# Mutating a minibinder against MJ0142

A phenylalanine on one helix of the target sits amid the binder's hydrophobic side chains, with a lysine and a run of glutamates nearby. The target is the putative toxin MJ0142 from Methanocaldococcus jannaschii, and the binder is a 94-residue helical minibinder. All structures and binding effects here are computed, and only experiments could confirm them.

Target sequence: MRLKIMELRYKRELEKLIEKAEKSLEASENLYNSEFYDFAVSRIYYSMFYCVKALLLTKEINPKKHSGVLKMFAKEFIKTNELDVELFEYINEAYNYRQTADYDATIEIKKEEAEYLLHKGHIFLNKTKKYLISKNILKGENDNTKS

Starting binder: SQEEKEVYALKRWVKAMQNLVAAIVEKYRKLGEEIPADDLEFIIFLLEVILMRAQEIDRRTGGSDPDAKRDIIEAKRLLRMFRKQLREKRRRNA

Computed backbone of the complex, before any changes:
Amino acid sequence: MRLKIMELRYKRELEKLIEKAEKSLEASENLYNSEFYDFAVSRIYYSMFYCVKALLLTKEINPKKHSGVLKMFAKEFIKTNELDVELFEYINEAYNYRQTADYDATIEIKKEEAEYLLHKGHIFLNKTKKYLISKNILKGENDNTKS
Amino acid sequence: SQEEKEVYALKRWVKAMQNLVAAIVEKYRKLGEEIPADDLEFIIFLLEVILMRAQEIDRRTGGSDPDAKRDIIEAKRLLRMFRKQLREKRRRNA
Repeated sequence: MRLKIMELRYKRELEKLIEKAEKSLEASENLYNSEFYDFAVSRIYYSMFYCVKALLLTKEINPKKHSGVLKMFAKEFIKTNELDVELFEYINEAYNYRQTADYDATIEIKKEEAEYLLHKGHIFLNKTKKYLISKNILKGENDNTKS
Repeated sequence: SQEEKEVYALKRWVKAMQNLVAAIVEKYRKLGEEIPADDLEFIIFLLEVILMRAQEIDRRTGGSDPDAKRDIIEAKRLLRMFRKQLREKRRRNA
């Protein structure tokens, strides 16, 4: 009973985080197409960040700072081999680009760099959703055989 | 080329993780505090991935990239140092 109540509460929050991840990635694609590469990279990072927050919720972990999110992601999903280390490398790379773009106006994100990160953002989101579906936390939303 | 793009990505990953290690170390230096055990564990994880990727760069470049060789040596040195520090901290807190 107590576990079922906790599952319902964090399931709703987790679904909301995945929706934010999807919307952030969609926004990043629109910004990329409009040649706003710095803004696109920021949205790609936040898409990945929301994915990781959703993953951490499955373990009842809710860090508030970016550094805590990366540390706990590595500890709970990468060091355990539940997810591939490349996912950690993708989000850390996107974070580094976002930091550079936000704080050094002389550095411009090139189209090729934004395109690369956008592709990794799609991989990140898809692998996150696949993991959550495999754990029966998300439904296969494109599955026509539900019930 | 595709090989050059893949090596470039590996180098970017190594650099980004080195920046993160540096940021964690600098945080606790500024505070005048020892690095907590969970942050030491995270630093060790980062250095292990750095070492793996630097070794991959070294292999893919046929041993011709001096930055990769330097990164391997430094990652091994830092791993020894931080692993010792973590063991000592765990003994004091056990």

Binder helix 2 covers target Phe88 and forms salt bridges to target Lys71, Glu86 and Glu89, while helix 1 extends the interface toward target Asn96 and Tyr116. Each mutant is made from the running best, initially the starting binder, and every mutated residue belongs to the binder.

## 1. Glycine in place of Phe45

Glycine in place of Phe45 leaves the design a far weaker binder in the prediction. From helix 2, Phe45 rests against target Ala74, Ile78, Lys79 and Phe88, whereas the mutant has no reliable docked position. Glycine probably leaves this largely nonpolar patch uncovered, and it may also loosen the helix. Phe45 stays.

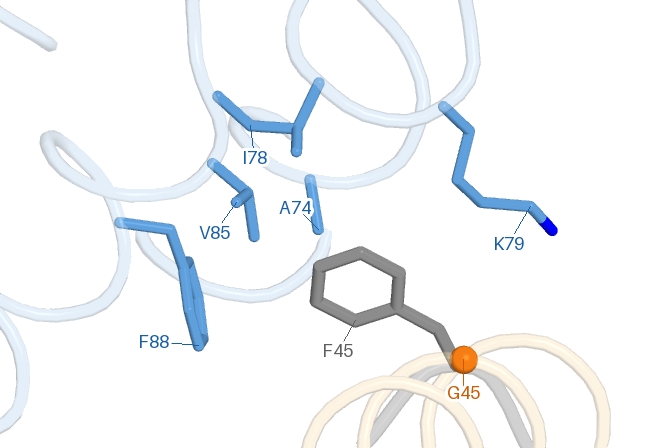
Glycine in place of Phe45, overlaid on the earlier pose, with the old side chain gray, the new residue orange and target Ala74, Ile78, Lys79, Val85 and Phe88 blue. Each close-up shows one of several predicted models, with close polar atoms joined by dashes; the description keeps to bonds found in a majority of the models.

## 2. Threonine in place of Asn19, phenylalanine in place of Arg53

Due to threonine in place of Asn19 and phenylalanine in place of Arg53, the modelled interaction is badly undermined. Asn19 on helix 1 hydrogen-bonds to target Asn96, and Arg53 on helix 2 forms salt bridges with target Glu86 and Glu89. The mutant cannot be placed with confidence. Phenylalanine offers the glutamates no charge, but either mutation could be responsible, and both are dropped.

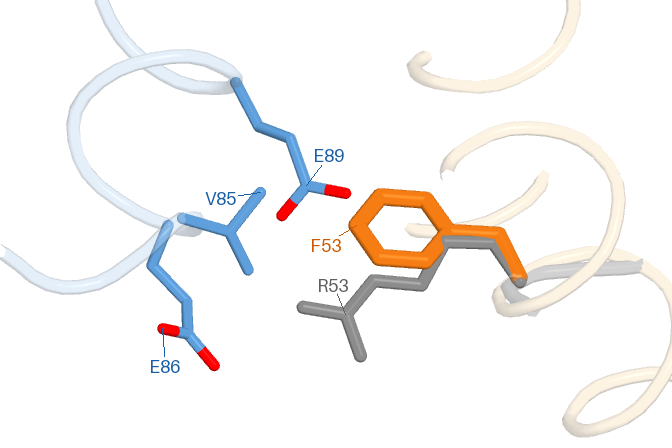
Phenylalanine in place of Arg53, overlaid on the earlier pose beside target Val85, Glu86 and Glu89.

## 3. Tyrosine in place of Met17, histidine in place of Phe45

Introducing tyrosine in place of Met17 and histidine in place of Phe45 is expected to lower binding sharply. Both original residues lean on target Phe88, Met17 doing so from helix 1. No dependable complex emerges. More polar rings may suit this hydrophobic surface poorly, though their effects cannot be separated. Neither is kept.

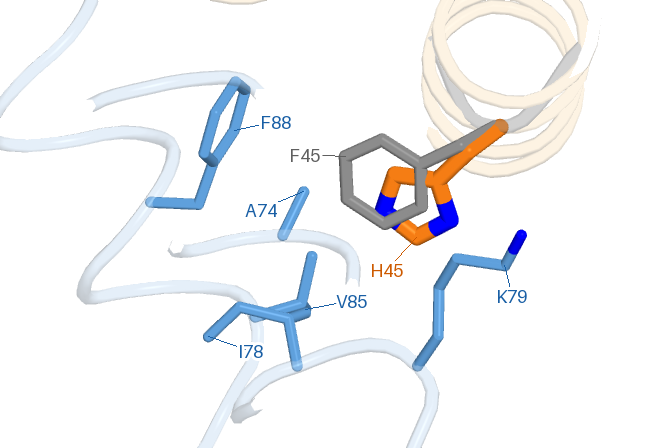
Histidine in place of Phe45, superposed on the earlier pose with target Ala74, Ile78, Lys79 and Phe88.

## 4. Serine in place of Val49, lysine in place of Pro66

The computed effect of serine in place of Val49 and lysine in place of Pro66, judged against the running best, is a large reduction in binding. Val49 on helix 2 touches target Val85, while Pro66 on helix 3 has no lasting target contact. The mutant's placement is uncertain. Lost hydrophobic contact is one plausible cause, and a change in the binder's fold is another. Both mutations are discarded.

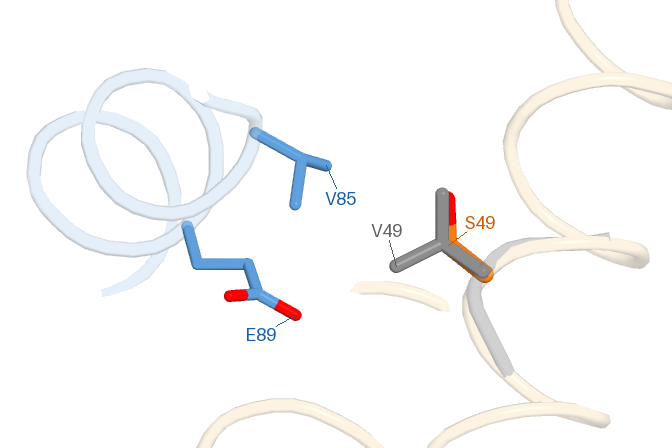
Serine in place of Val49, overlaid on the earlier pose near target Val85 and Glu89.

## 5. Asparagine in place of Leu20, tyrosine in place of Asp39

The mutant with asparagine in place of Leu20 and tyrosine in place of Asp39 is predicted to bind less tightly than the running best. Leu20 on helix 1 only grazes target Leu70, Phe88 and Asn92, whereas Asn20 hydrogen-bonds to that asparagine. On helix 2, Tyr39 lies against target Lys71 and hydrogen-bonds to target Ser67, but the salt bridge from Asp39 to that lysine is gone. The lost charge pair may outweigh the gains. The running best is unchanged.

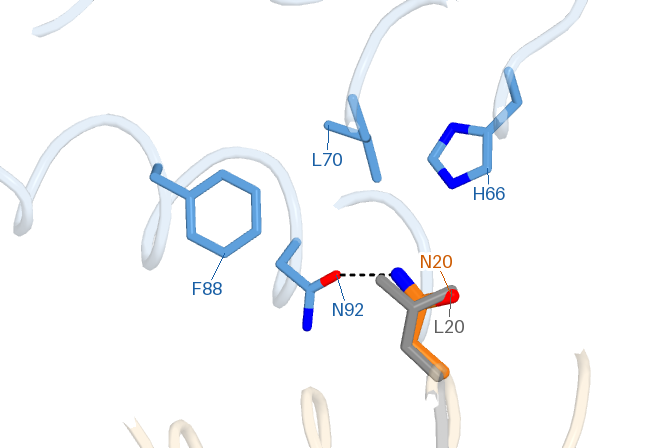
Asparagine in place of Leu20, with target His66, Leu70, Phe88 and Asn92.

## 6. Glutamine in place of Met17, glutamate in place of Asp38

With glutamine in place of Met17 and glutamate in place of Asp38, predicted binding is much weaker. Met17 contacts target Phe88, and Asp38 on helix 2 pairs with target Lys71. The mutant yields no trustworthy arrangement. A polar amide may be a poor partner for the ring, or the longer acid may misalign the salt bridge. Neither mutation goes forward.

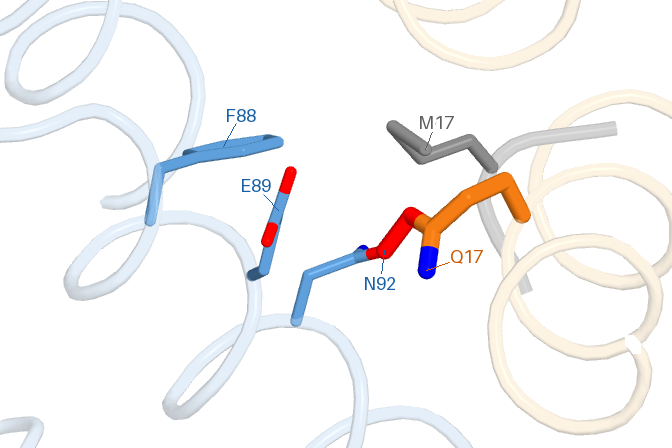
Glutamine in place of Met17, with target Phe88, Glu89 and Asn92.

## 7. Lysine in place of Arg53

Lysine in place of Arg53 leaves a much weaker predicted binder. Arginine bridges target Glu86 and Glu89, and with lysine the docking becomes uncertain. Positive charge alone seems insufficient, perhaps because spanning both carboxylates takes arginine's broad guanidinium group. Arg53 stays.

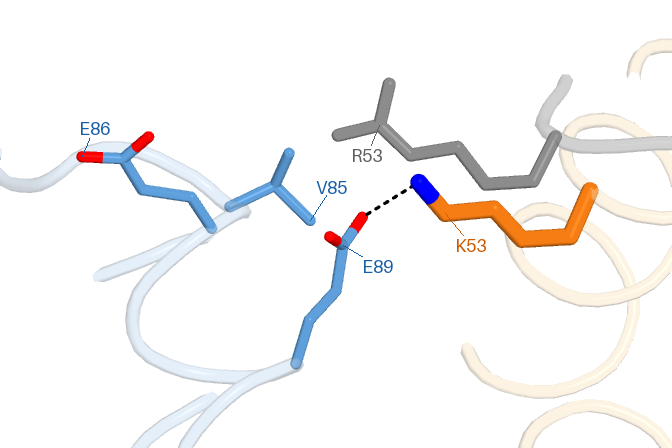
Lysine in place of Arg53, with target Val85, Glu86 and Glu89.

## 8. Alanine in place of Ser64

With alanine in place of Ser64, the modelled interaction is essentially undisturbed. Neither side chain at this loop position makes steady contact with the target, which probably explains the tolerance. Binder Arg53 gains some packing against target Glu89, without evident benefit. The running best keeps Ser64.

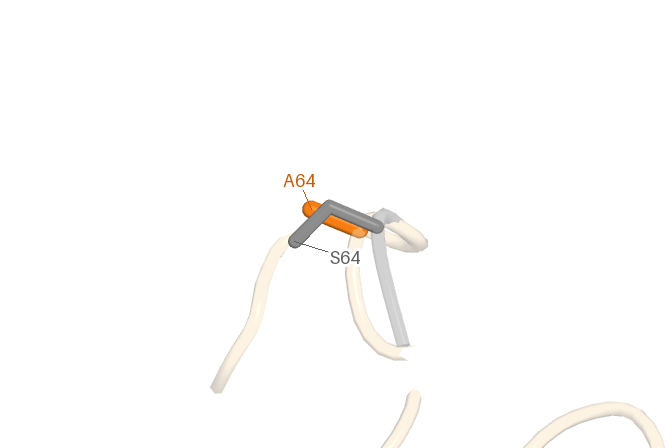
Alanine in place of Ser64, with no target residue near enough to draw.

## 9. Leucine in place of Phe45

Introducing leucine in place of Phe45 is predicted to lower binding greatly. The mutant settles into no convincing complex. Leucine is hydrophobic too, so the patch formed by target Ala74, Ile78, Lys79 and Phe88 appears to need the size and flat shape of the phenyl ring as well. Phe45 is retained.

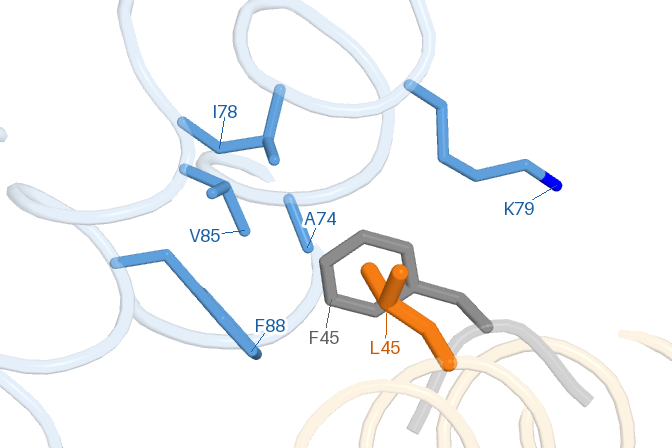
Leucine in place of Phe45, with target Ala74, Ile78, Lys79, Val85 and Phe88.

## 10. Valine in place of Leu20

The effect of valine in place of Leu20, judged against the running best, is a large reduction in computed binding. The mutant has no reliable placement, and leucine's glancing contacts with target Leu70, Phe88 and Asn92 do not explain such a loss. Valine's branching next to the backbone may strain helix 1. The mutation is dropped.

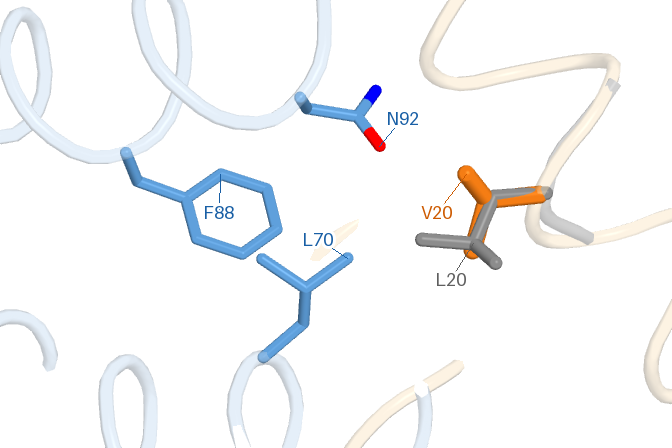
Valine in place of Leu20, overlaid on the earlier pose with target Leu70, Phe88 and Asn92.

## 11. Tyrosine in place of Arg53

The mutant with tyrosine in place of Arg53 is expected to bind far less tightly than the running best. Its position on the target is unresolved. A neutral phenol can donate a hydrogen bond, but presumably cannot replace the salt bridges to target Glu86 and Glu89. Arginine remains.

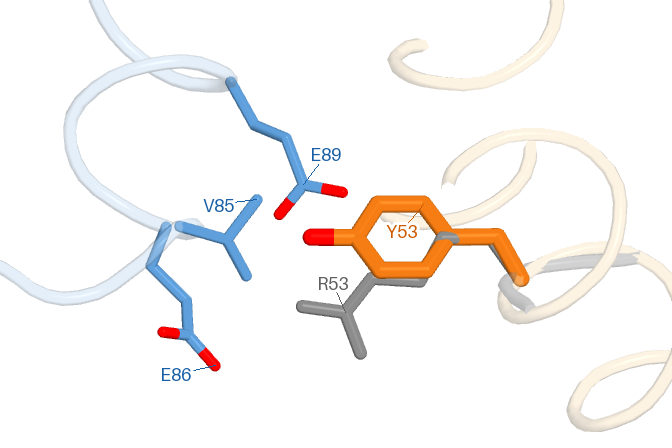
Tyrosine in place of Arg53, superposed on the earlier pose with target Val85, Glu86 and Glu89.

## 12. Asparagine in place of Arg53

With asparagine in place of Arg53, computed binding is far weaker. Again no credible complex forms. Asparagine is polar but short and neutral, so it probably lacks both the reach and the attraction needed for target Glu86 and Glu89. The starting binder is still the running best.

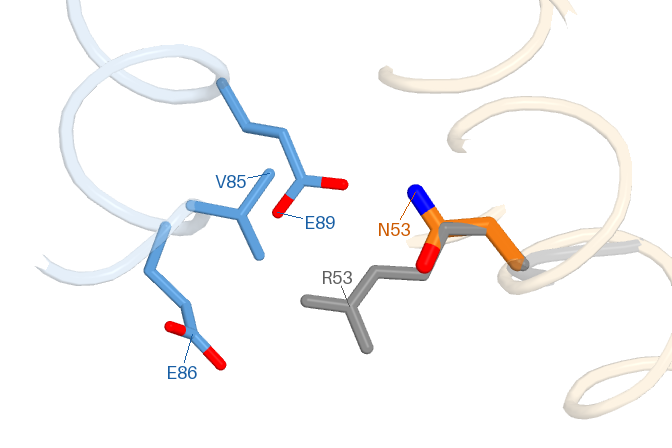
Asparagine in place of Arg53, overlaid on the earlier pose with target Val85, Glu86 and Glu89.

## 13. Asparagine in place of Leu20

Asparagine in place of Leu20, this time alone, leaves the design a stronger predicted binder. A marginal nonpolar contact becomes a hydrogen bond to target Asn92, suggesting that this position faces the polar rim of the hydrophobic patch. The result also points to Tyr39 as the liability in mutant 5. This mutant becomes the running best.

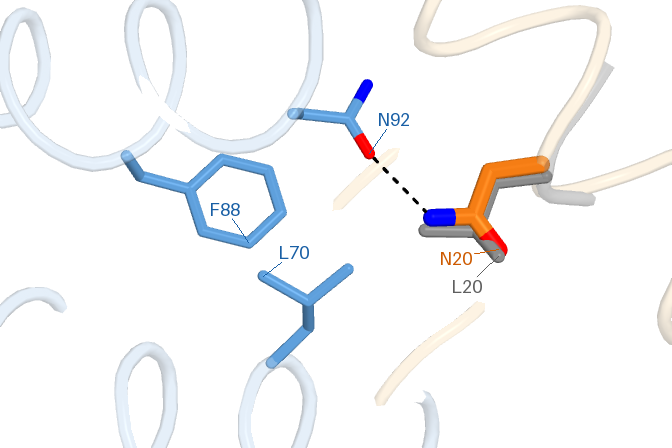
Asparagine in place of Leu20, with target Leu70, Phe88 and Asn92.

## 14. Arginine in place of Trp13, leucine in place of Asn19

Due to arginine in place of Trp13 and leucine in place of Asn19, the modelled interaction is reinforced. Trp13 on helix 1 lies across target Glu86, Glu89, Tyr90 and Glu93 and hydrogen-bonds to target Glu93 and Tyr116. Arg13 instead rests against target Glu89 in a salt bridge, which may suit this acidic stretch better.

Leu19 gives up the hydrogen bond to target Asn96 and only brushes it and target Thr100, while binder Asn20 gains a hydrogen bond to that same asparagine. Neither mutation can be credited alone. Both join Asn20 in the running best.

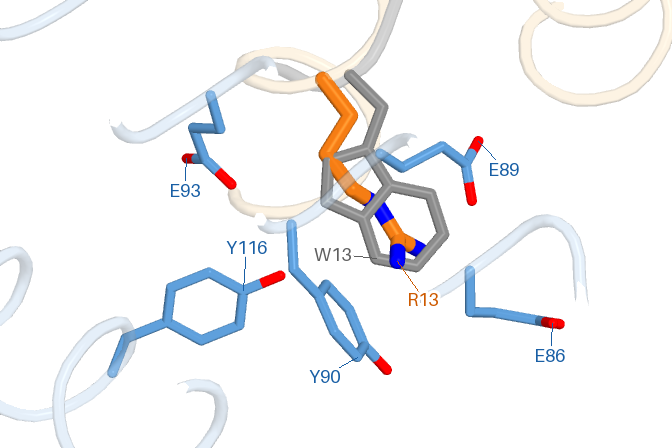
Arginine in place of Trp13, with target Glu86, Glu89, Tyr90, Glu93 and Tyr116.

## 15. Glycine in place of Met17, lysine in place of Arg53

Introducing glycine in place of Met17 and lysine in place of Arg53 is predicted to lower binding steeply. Met17 presses against target Phe88 and Glu89, whereas Gly17 merely skims target Asn92. Lys53 keeps the salt bridge to target Glu89 but loses target Glu86, consistent with the reasoning for mutant 7. Binder Arg13 gains a salt bridge to target Glu93 but also nears the like charge of target Lys120. Both mutations may contribute, and neither is kept.

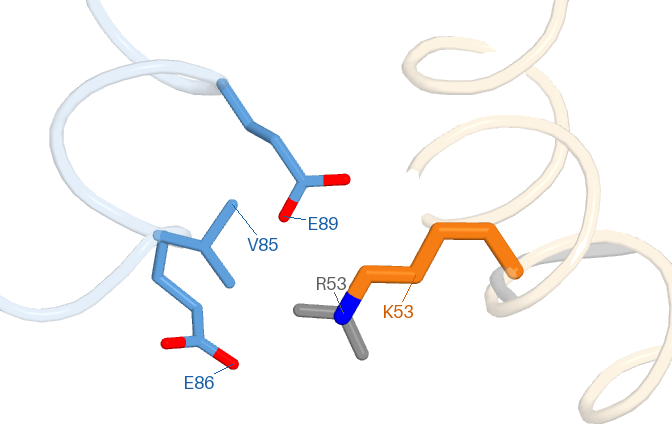
Lysine in place of Arg53, with target Val85, Glu86 and Glu89.

## The best design and what the target favors

Mutant 14 is the best overall, carrying Arg13, Leu19 and Asn20. Its interface is modelled with confidence, and its predicted binding is far better than that of the starting binder.

Final binder: SQEEKEVYALKRRVKAMQLNVAAIVEKYRKLGEEIPADDLEFIIFLLEVILMRAQEIDRRTGGSDPDAKRDIIEAKRLLRMFRKQLREKRRRNA

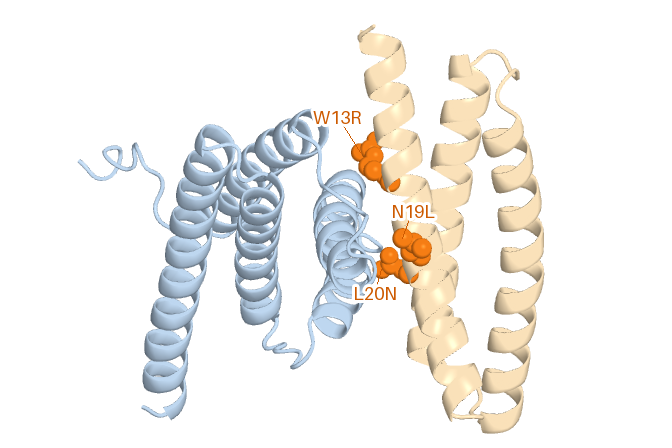
The whole final complex, with the target pale blue, the binder pale orange and the side chains that differ from the start as orange spheres.

The predictions favor a hydrophobic center around target Phe88, built from binder Met17, Phe42, Phe45 and Leu46, with binder Val49 against target Val85. The evidence is clearest for phenylalanine at position 45, where even leucine falls far short. Met17 and Val49 are changed only in double mutants, and Phe42 and Leu46 are untested.

Around that center, the predictions favor complementary polar groups on the binder: arginine at 53 spanning target Glu86 and Glu89, aspartates at 38 and 39 facing target Lys71, and asparagine at 20 bonding to target Asn92 and Asn96. Binder Arg13, favored together with Leu19, pairs with target Glu89, while the untested binder Arg12 pairs with target Glu93. The models argue against shrinking Phe45, trading Arg53 for lysine or a neutral residue, and placing tyrosine at 39 or valine at 20.